# Nanobody mutations at the interface with a Psychrobacter colicin immunity protein

The target was a colicin immunity protein from Psychrobacter, with the sequence: MNELIKAELLELRRHILADYQPTKVSIQAMKFLLDYSNEIPYELQSDLHSLIAMDMDEFILPQEECIKIIDRLIAWRS

The starting nanobody, numbered sequentially along its chain: QVQLQESGGGLVQPGGSLRLSCSASGSISRVPIMGWYRQALGKQRELVANIVRSGNPIYIDSVKGRFTISRDNAKNMVYLQMNSLKPEDTAVYFCNALIDLSAGGRDFDMYWGQGTQVTVSS

Backbone model:
Amino acid sequence: MNELIKAELLELRRHILADYQPTKVSIQAMKFLLDYSNEIPYELQSDLHSLIAMDMDEFILPQEECIKIIDRLIAWRS
Amino acid sequence: QVQLQESGGGLVQPGGSLRLSCSASGSISRVPIMGWYRQALGKQRELVANIVRSGNPIYIDSVKGRFTISRDNAKNMVYLQMNSLKPEDTAVYFCNALIDLSAGGRDFDMYWGQGTQVTVSS
Repeated sequence: MNELIKAELLELRRHILADYQPTKVSIQAMKFLLDYSNEIPYELQSDLHSLIAMDMDEFILPQEECIKIIDRLIAWRS
Repeated sequence: QVQLQESGGGLVQPGGSLRLSCSASGSISRVPIMGWYRQALGKQRELVANIVRSGNPIYIDSVKGRFTISRDNAKNMVYLQMNSLKPEDTAVYFCNALIDLSAGGRDFDMYWGQGTQVTVSS
């Protein structure tokens, strides 16, 4: 895991725990995908897609599920 | 079961245009994201564009301004309008979608089409 990628994921994790705003998480996940799609296996990109989909109310995940997704991404190694 | 089917690939000269289409069929409840990836010979599959159900798109930098992704939510179709095509756009283009088969579930899974060849050659 690139140290910059890990730092950005930890920052997103901290923001979710402090003040969970699904639309902010969706925007940050979209920016993250654009910045790092070449470095993340596409099977893990489906986790990012679940976060991105939260721009619509019907796809909003519980806070705990968002944290699980981010922890899977942090734990990934090439 | 769910099937994704691409169409619209082909051979085109540099500067030309193609429009790719993809339909998702089967027992589908929701499709929050549809998109396009491509794989050039000898390279890894890479993102080209995604679009969420609200119509908000994302693109990689190399295609911004040339490619336009759109979707028809009623038909579960996604399209990629490719203009000003370059030889470096030559690849197999794969449709993908994040699909939920369950009406009340949140167990999304990623589905892929078989791919359609786009060749840009002078």

All structures and binding effects below are model predictions, and experiments might show otherwise.

## The CDR1 and CDR2 contacts

The first candidate, P32E/S54T, was predicted to bind less strongly than the starting design. In the original binder, Pro32 of CDR1 lay against the target's Ala53 and Phe59, while Ser54 of CDR2 formed a hydrogen bond with the target's Asp55. The variant could not be placed reliably on the target. A charged glutamate would plausibly suit that nonpolar patch poorly, although the added methyl group of threonine may also have interfered.

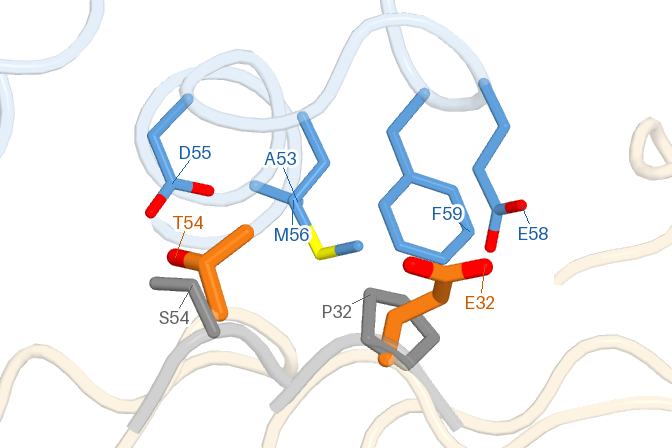
P32E/S54T, laid onto the earlier design's pose near target Ala53, Asp55 and Phe59, with old side chains in gray, new ones in orange and target residues in blue. Only one of the repeated predictions is pictured each time, with dashes for its possible hydrogen bonds; the text counts only contacts that most of the models share.

For S54D/I58Q, predicted affinity fell relative to the starting design, and no dependable binding geometry emerged. Aspartate replaced the binder's Ser54 with a negative charge beside the target's Asp55, while glutamine put a polar amide where Ile58, in CDR2, had rested on the target's Met30 and Leu34. Either mismatch could have accounted for the loss.

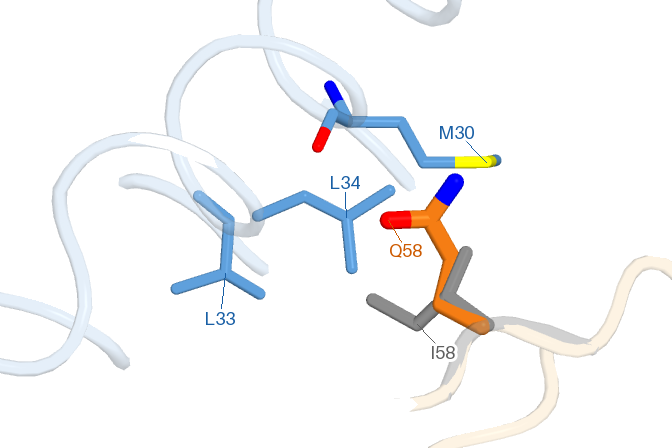
I58Q, laid onto the earlier design's pose beside target Met30, Leu33 and Leu34.

The model suggested that N56T/I58K hindered recognition of the target. The binder's Asn56 had only grazed the target's Asp55, whereas Ile58 had occupied a hydrophobic surface that now faced a charged lysine. This made I58K the likelier cause, though the mutations were tested together and the variant's position on the target was uncertain.

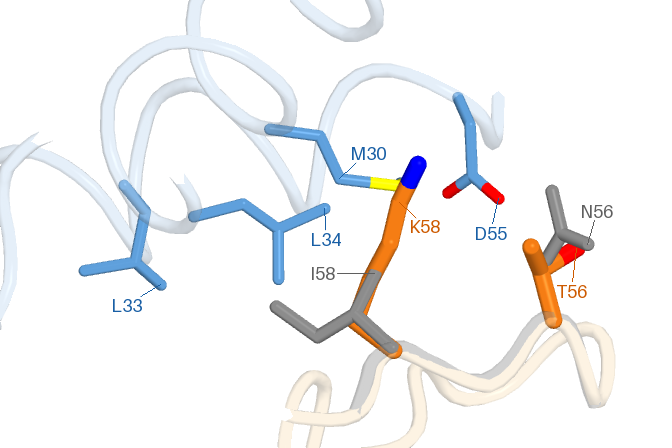
N56T/I58K, laid onto the earlier design's pose near target Met30, Leu34 and Asp55.

## CDR3 and CDR1 around the target's His49 and Phe59

With L98Y/M110Y on the binder, predicted binding was down against the starting design. Both CDR3 residues had contacted the target's His49, and Met110 had also reached the target's Ser46. Tyrosine can stack with histidine, but two rigid rings may have been too bulky to replace these aliphatic chains. The model found no convincing arrangement for the complex.

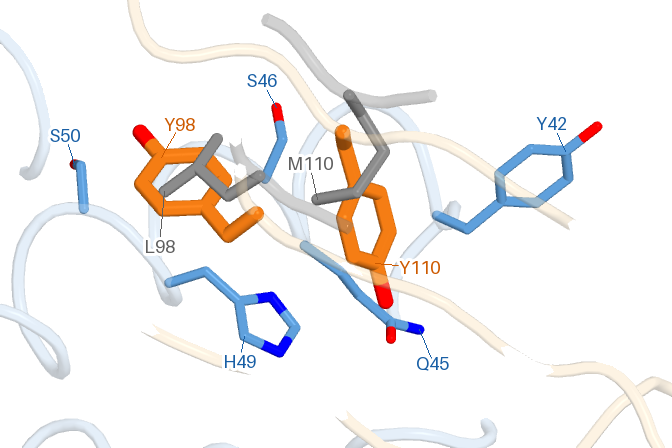
L98Y/M110Y, with target Gln45, Ser46, His49 and Ser50.

The P32L/R106N candidate was expected to bind less strongly than the starting design, and it too lacked a well-defined placement. Besides altering the binder's contact with target Ala53 and Phe59, it removed Arg106 of CDR3, which had hydrogen-bonded to the backbone of the target's Ile60. The shorter asparagine might have been unable to span that distance.

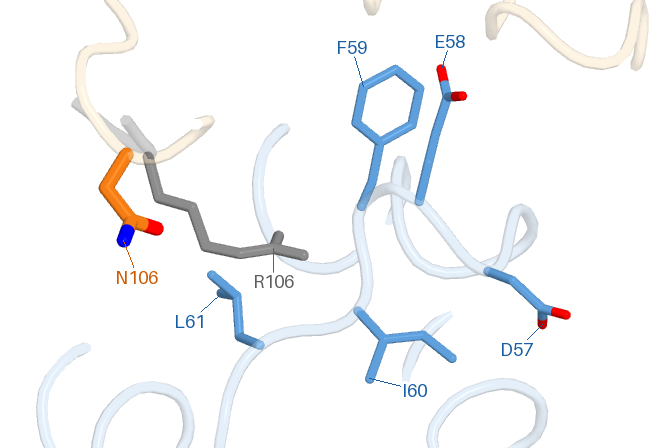
R106N, laid onto the earlier design's pose near target Glu58, Phe59 and Ile60.

For P32I alone, predicted affinity also fell. Isoleucine kept the binder's side chain nonpolar, as the target's Ala53 and Phe59 would seem to require, yet the complex could not be modelled with confidence. Proline's compact ring, or the restraint it places on the CDR1 backbone, therefore appeared to matter beyond hydrophobicity.

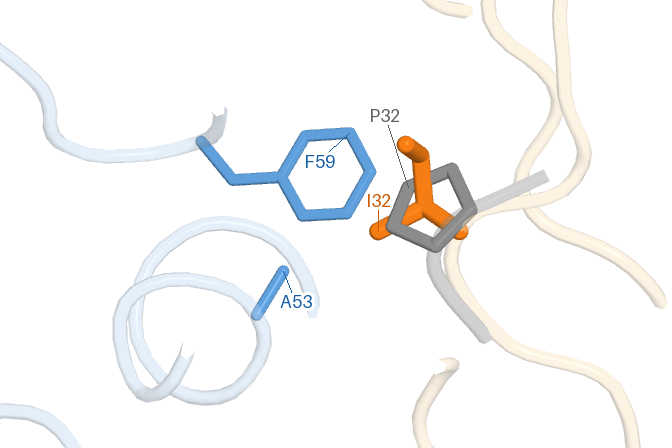
P32I, laid onto the earlier design's pose beside target Ala53 and Phe59.

According to the model, I33M/F108L enhanced recognition, and this candidate became the best design so far. In CDR1, Ile33 had touched the target's His49 and Ile52, whereas Met33 kept Ile52 and reached Met30 in place of His49. In CDR3, Leu108 retained the contact that phenylalanine had made with the target's Phe59. The binder's Arg30 and Pro32 also gained contact with target Met56, and the backbone of its Arg53 formed a hydrogen bond with target Asp55. A flexible methionine and a smaller residue at 108 may have let the loops settle more closely, but their contributions could not be separated.

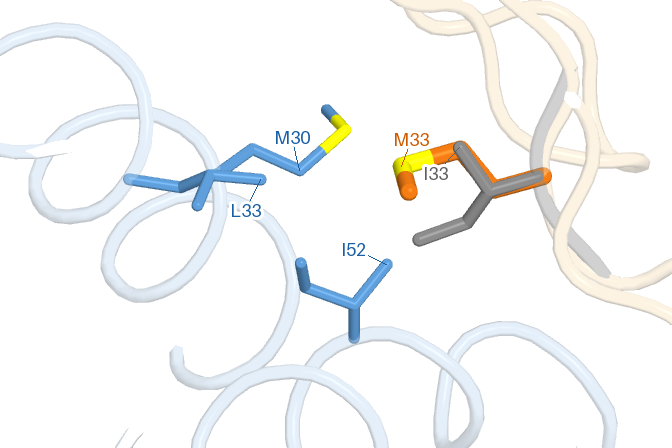
I33M beside target Met30, Leu33 and Ile52, with the old binder laid onto the new pose.

When P32I was introduced into this new background, predicted binding was sharply down against the best design so far. The binder's Pro32 had by then been nestled among the target's Ala53, Met56 and Phe59, and replacing it again left no trustworthy model of the complex. A loss in both backgrounds strengthened the inference that this site needed proline's particular shape.

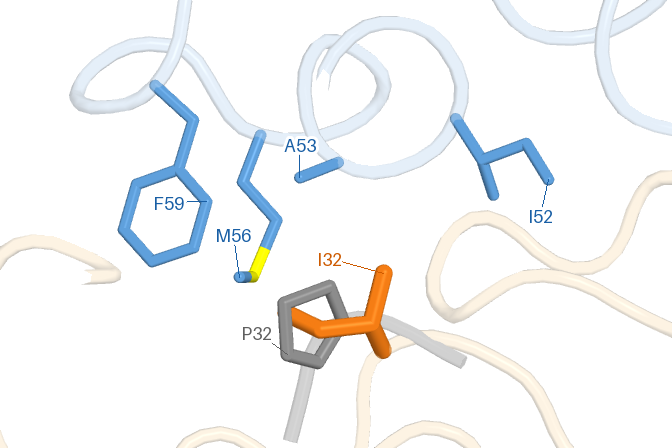
P32I, with target Ile52, Ala53, Met56 and Phe59.

## The target's Met30 helix and the Met56–Phe59 patch

The I58A/D109S candidate was predicted to bind more strongly than the best design so far, and both mutations were carried forward. The binder's Ile58 had lain across target Met30, Lys31 and Leu34, whereas alanine touched only Met30. Elsewhere, the binder's Leu47 picked up target Leu33, and its Asn56 met target Ile27. Position 109, in CDR3, made no lasting contact as either aspartate or serine. A smaller nonpolar residue at 58 may have allowed a closer approach to the helix, although removing a negative charge near an acidic target could also have helped.

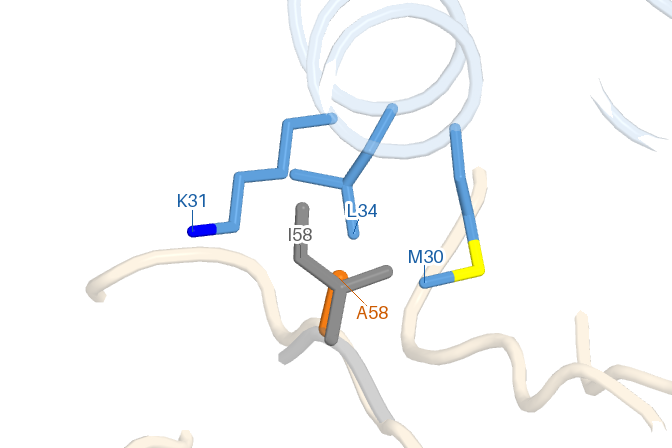
I58A, with target Met30, Lys31 and Leu34.

For L108V, predicted affinity fell steeply relative to the best design so far. The binder's valine still touched the target's Phe59, as leucine had, so the contacts did not explain the size of the loss. Being shorter and branched next to the backbone, valine may have filled the space less well or altered the shape of CDR3.

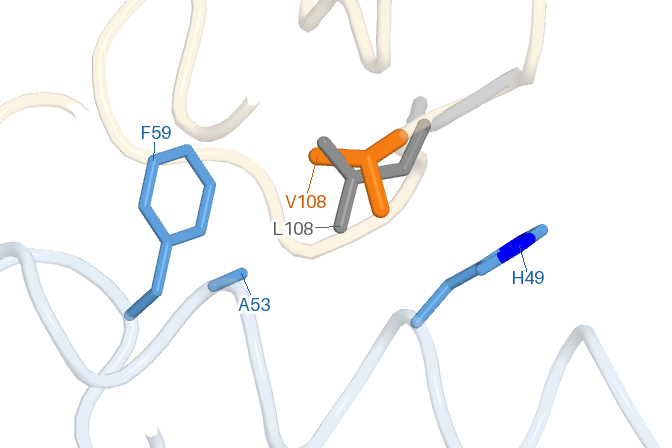
L108V, with target His49, Ala53 and Phe59.

The model indicated that R30N/Y59K greatly hindered recognition. Arg30, in the binder's CDR1, had lain along target Met56, Glu58 and Phe59 and formed a salt bridge with Glu58. Asparagine kept Met56 and Phe59 but offered Glu58 only a neutral hydrogen bond. The binder's position 59, in CDR2, merely brushed target Leu34 as either tyrosine or lysine. Loss of the charge pair was the more evident explanation, though a structural role for Tyr59 could not be excluded.

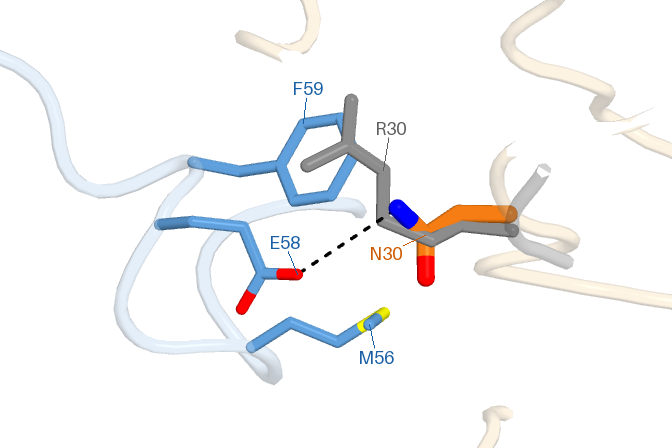
R30N, with target Met56, Glu58 and Phe59.

With R30L/R106T, computed binding was down against the best design so far. The binder's Leu30 preserved the contacts with target Met56, Glu58 and Phe59, but could not form the salt bridge. Its Arg106 had hydrogen-bonded to the backbone of target Ser50 and Phe59 and leaned on Phe59 and Leu61, whereas threonine made no persistent contact. A new contact between binder Ala58 and target Leu34 was apparently too little to offset the loss of both arginines.

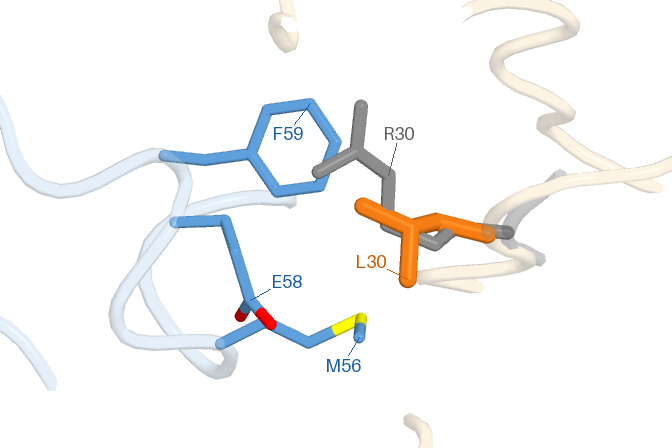
R30L, with target Met56, Glu58 and Phe59.

The N50D/V52I candidate was expected to bind less strongly than the best design so far. Both CDR2 positions kept their partners, the target's Met30 for position 50 and its Met30 and Asp55 for position 52, but the binder's Met33 lost its contact with Met30. Aspartate may have been costly beside this hydrophobic residue, or the larger isoleucine may have crowded the site.

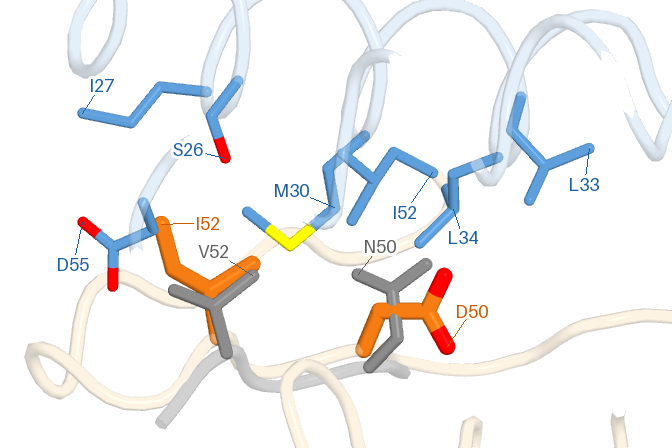
N50D/V52I, with target Met30, Leu34, Ile52 and Asp55 among the surrounding residues.

For P32L/A58Q, predicted affinity dropped far below that of the best design so far, and the binding geometry became uncertain. The candidate replaced the binder's proline against target Ala53, Met56 and Phe59, and put a polar chain where alanine had touched target Met30. Each of these substitutions had appeared in an earlier unfavorable pair, and either might have been responsible here.

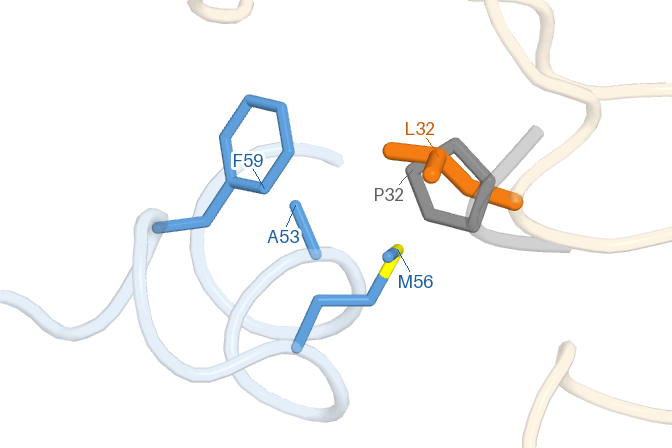
P32L, with target Ala53, Met56 and Phe59.

The model suggested that D100V enhanced recognition, making it the best design so far. This CDR3 position contacted the target's Phe59 before and after mutation, so the gain probably came from presenting a nonpolar side chain to the ring in place of a carboxylate. The binder's Leu108 gained target Ala53, its Asn50 gained Leu34, and its Arg106 hydrogen-bonded to the backbone of Glu58. Binder Arg30, meanwhile, gave up its contact with Phe59.

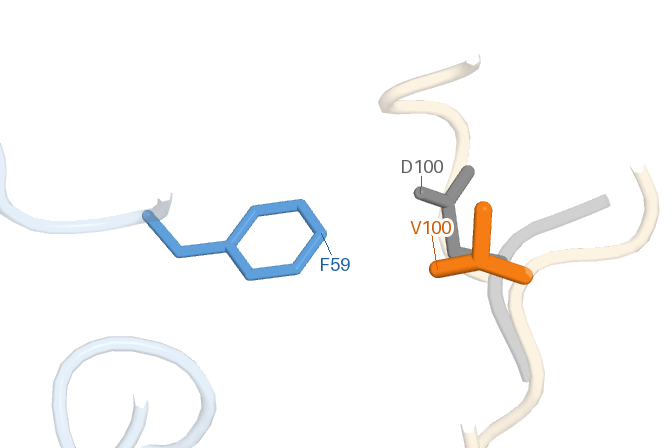
D100V beside target Phe59.

With R30S/Y59G, predicted binding was far down against the best design so far. The binder's Ser30 retained target Met56 but lost Glu58 and the salt bridge, while Gly59, like tyrosine, scarcely reached target Leu34. More distant contacts also disappeared: the backbone hydrogen bond from framework Arg45 to target Asn38, that of binder Leu47 with target Ser37, and that of binder Ala58 with target Met30. The lost charge pair again offered an explanation, although glycine may also have loosened the end of CDR2.

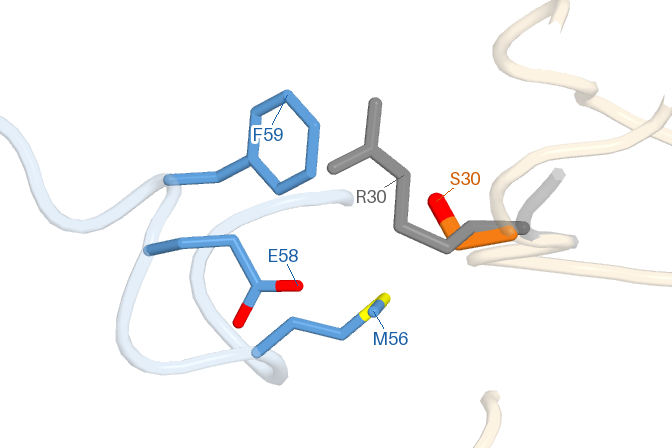
R30S, with target Met56, Glu58 and Phe59.

## CDR2 beside the target's Ile27

The N56E/A58V candidate was predicted to bind about as strongly as the best design so far, and was not retained. The binder's Glu56 touched target Ile27 as asparagine had, and Val58 added target Leu34 to alanine's contacts with Met30 and Lys31. Binder Val52 gained Ile27, while binder Asn50 lost Leu34. Contacts thus seemed to have been redistributed without net benefit.

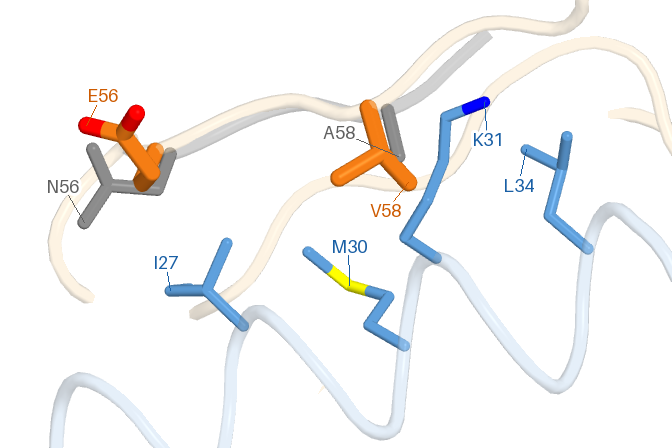
N56E/A58V, with target Ile27, Met30, Lys31 and Leu34.

For N56Y, predicted affinity stayed roughly level, and the mutation was not adopted. Tyrosine met the target's Ile27 just as asparagine had. That an amide, an acid and an aromatic ring could all be accommodated suggested a permissive position at the edge of the binder's interface.

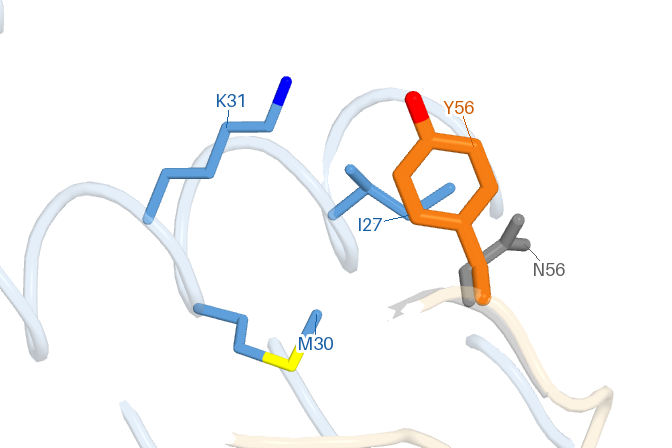
N56Y, with target Ile27, Met30 and Lys31.

## The interface as a whole

The best design overall carried I33M/I58A/D100V/F108L/D109S. It had a confidently modelled interface and was predicted to bind far better than the starting nanobody.

Its sequence was: QVQLQESGGGLVQPGGSLRLSCSASGSISRVPMMGWYRQALGKQRELVANIVRSGNPAYIDSVKGRFTISRDNAKNMVYLQMNSLKPEDTAVYFCNALIVLSAGGRDLSMYWGQGTQVTVSS

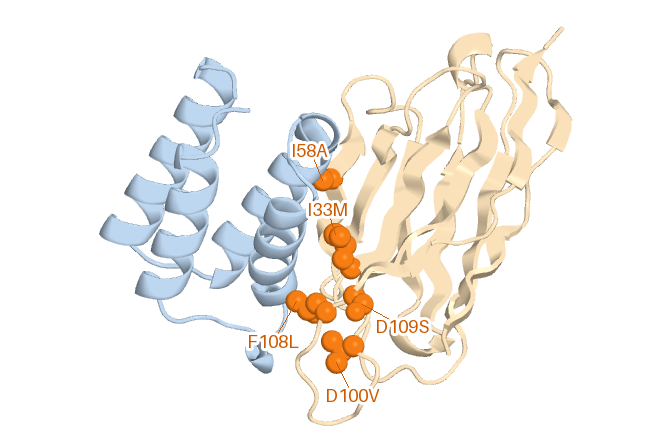
The whole final complex, with the target in pale blue, the binder in pale orange and side chains that differ from the start as orange spheres.

The predictions favored a binder that covered two largely nonpolar regions of the target. Around the target's Ala53, Met56 and Phe59, they favored proline at binder position 32, valine over aspartate at 100, and leucine over valine at 108. Around the target's Met30, Leu34 and Ile52, they favored methionine at 33 and a small nonpolar residue at 58, although each arrived with a second mutation. Binder Asn50 and Val52 beside Met30, and the aliphatic Leu98 and Met110 against the target's His49, were preferred to the replacements tried.

The favored polar contacts centered on the target's acidic residues: binder Arg30 paired with the side chain of Glu58, Arg106 reached its backbone, and Ser54 and the backbone of Arg53 hydrogen-bonded to Asp55. Binder position 56 appeared to leave room for variation. The clearest changes to avoid, by prediction, were replacing Pro32 and shortening Leu108. On the less direct evidence of paired mutations, the model also disfavored removing either Arg30 or Arg106, placing acids at 50 or 54, long polar chains at 58, and tyrosines at 98 and 110.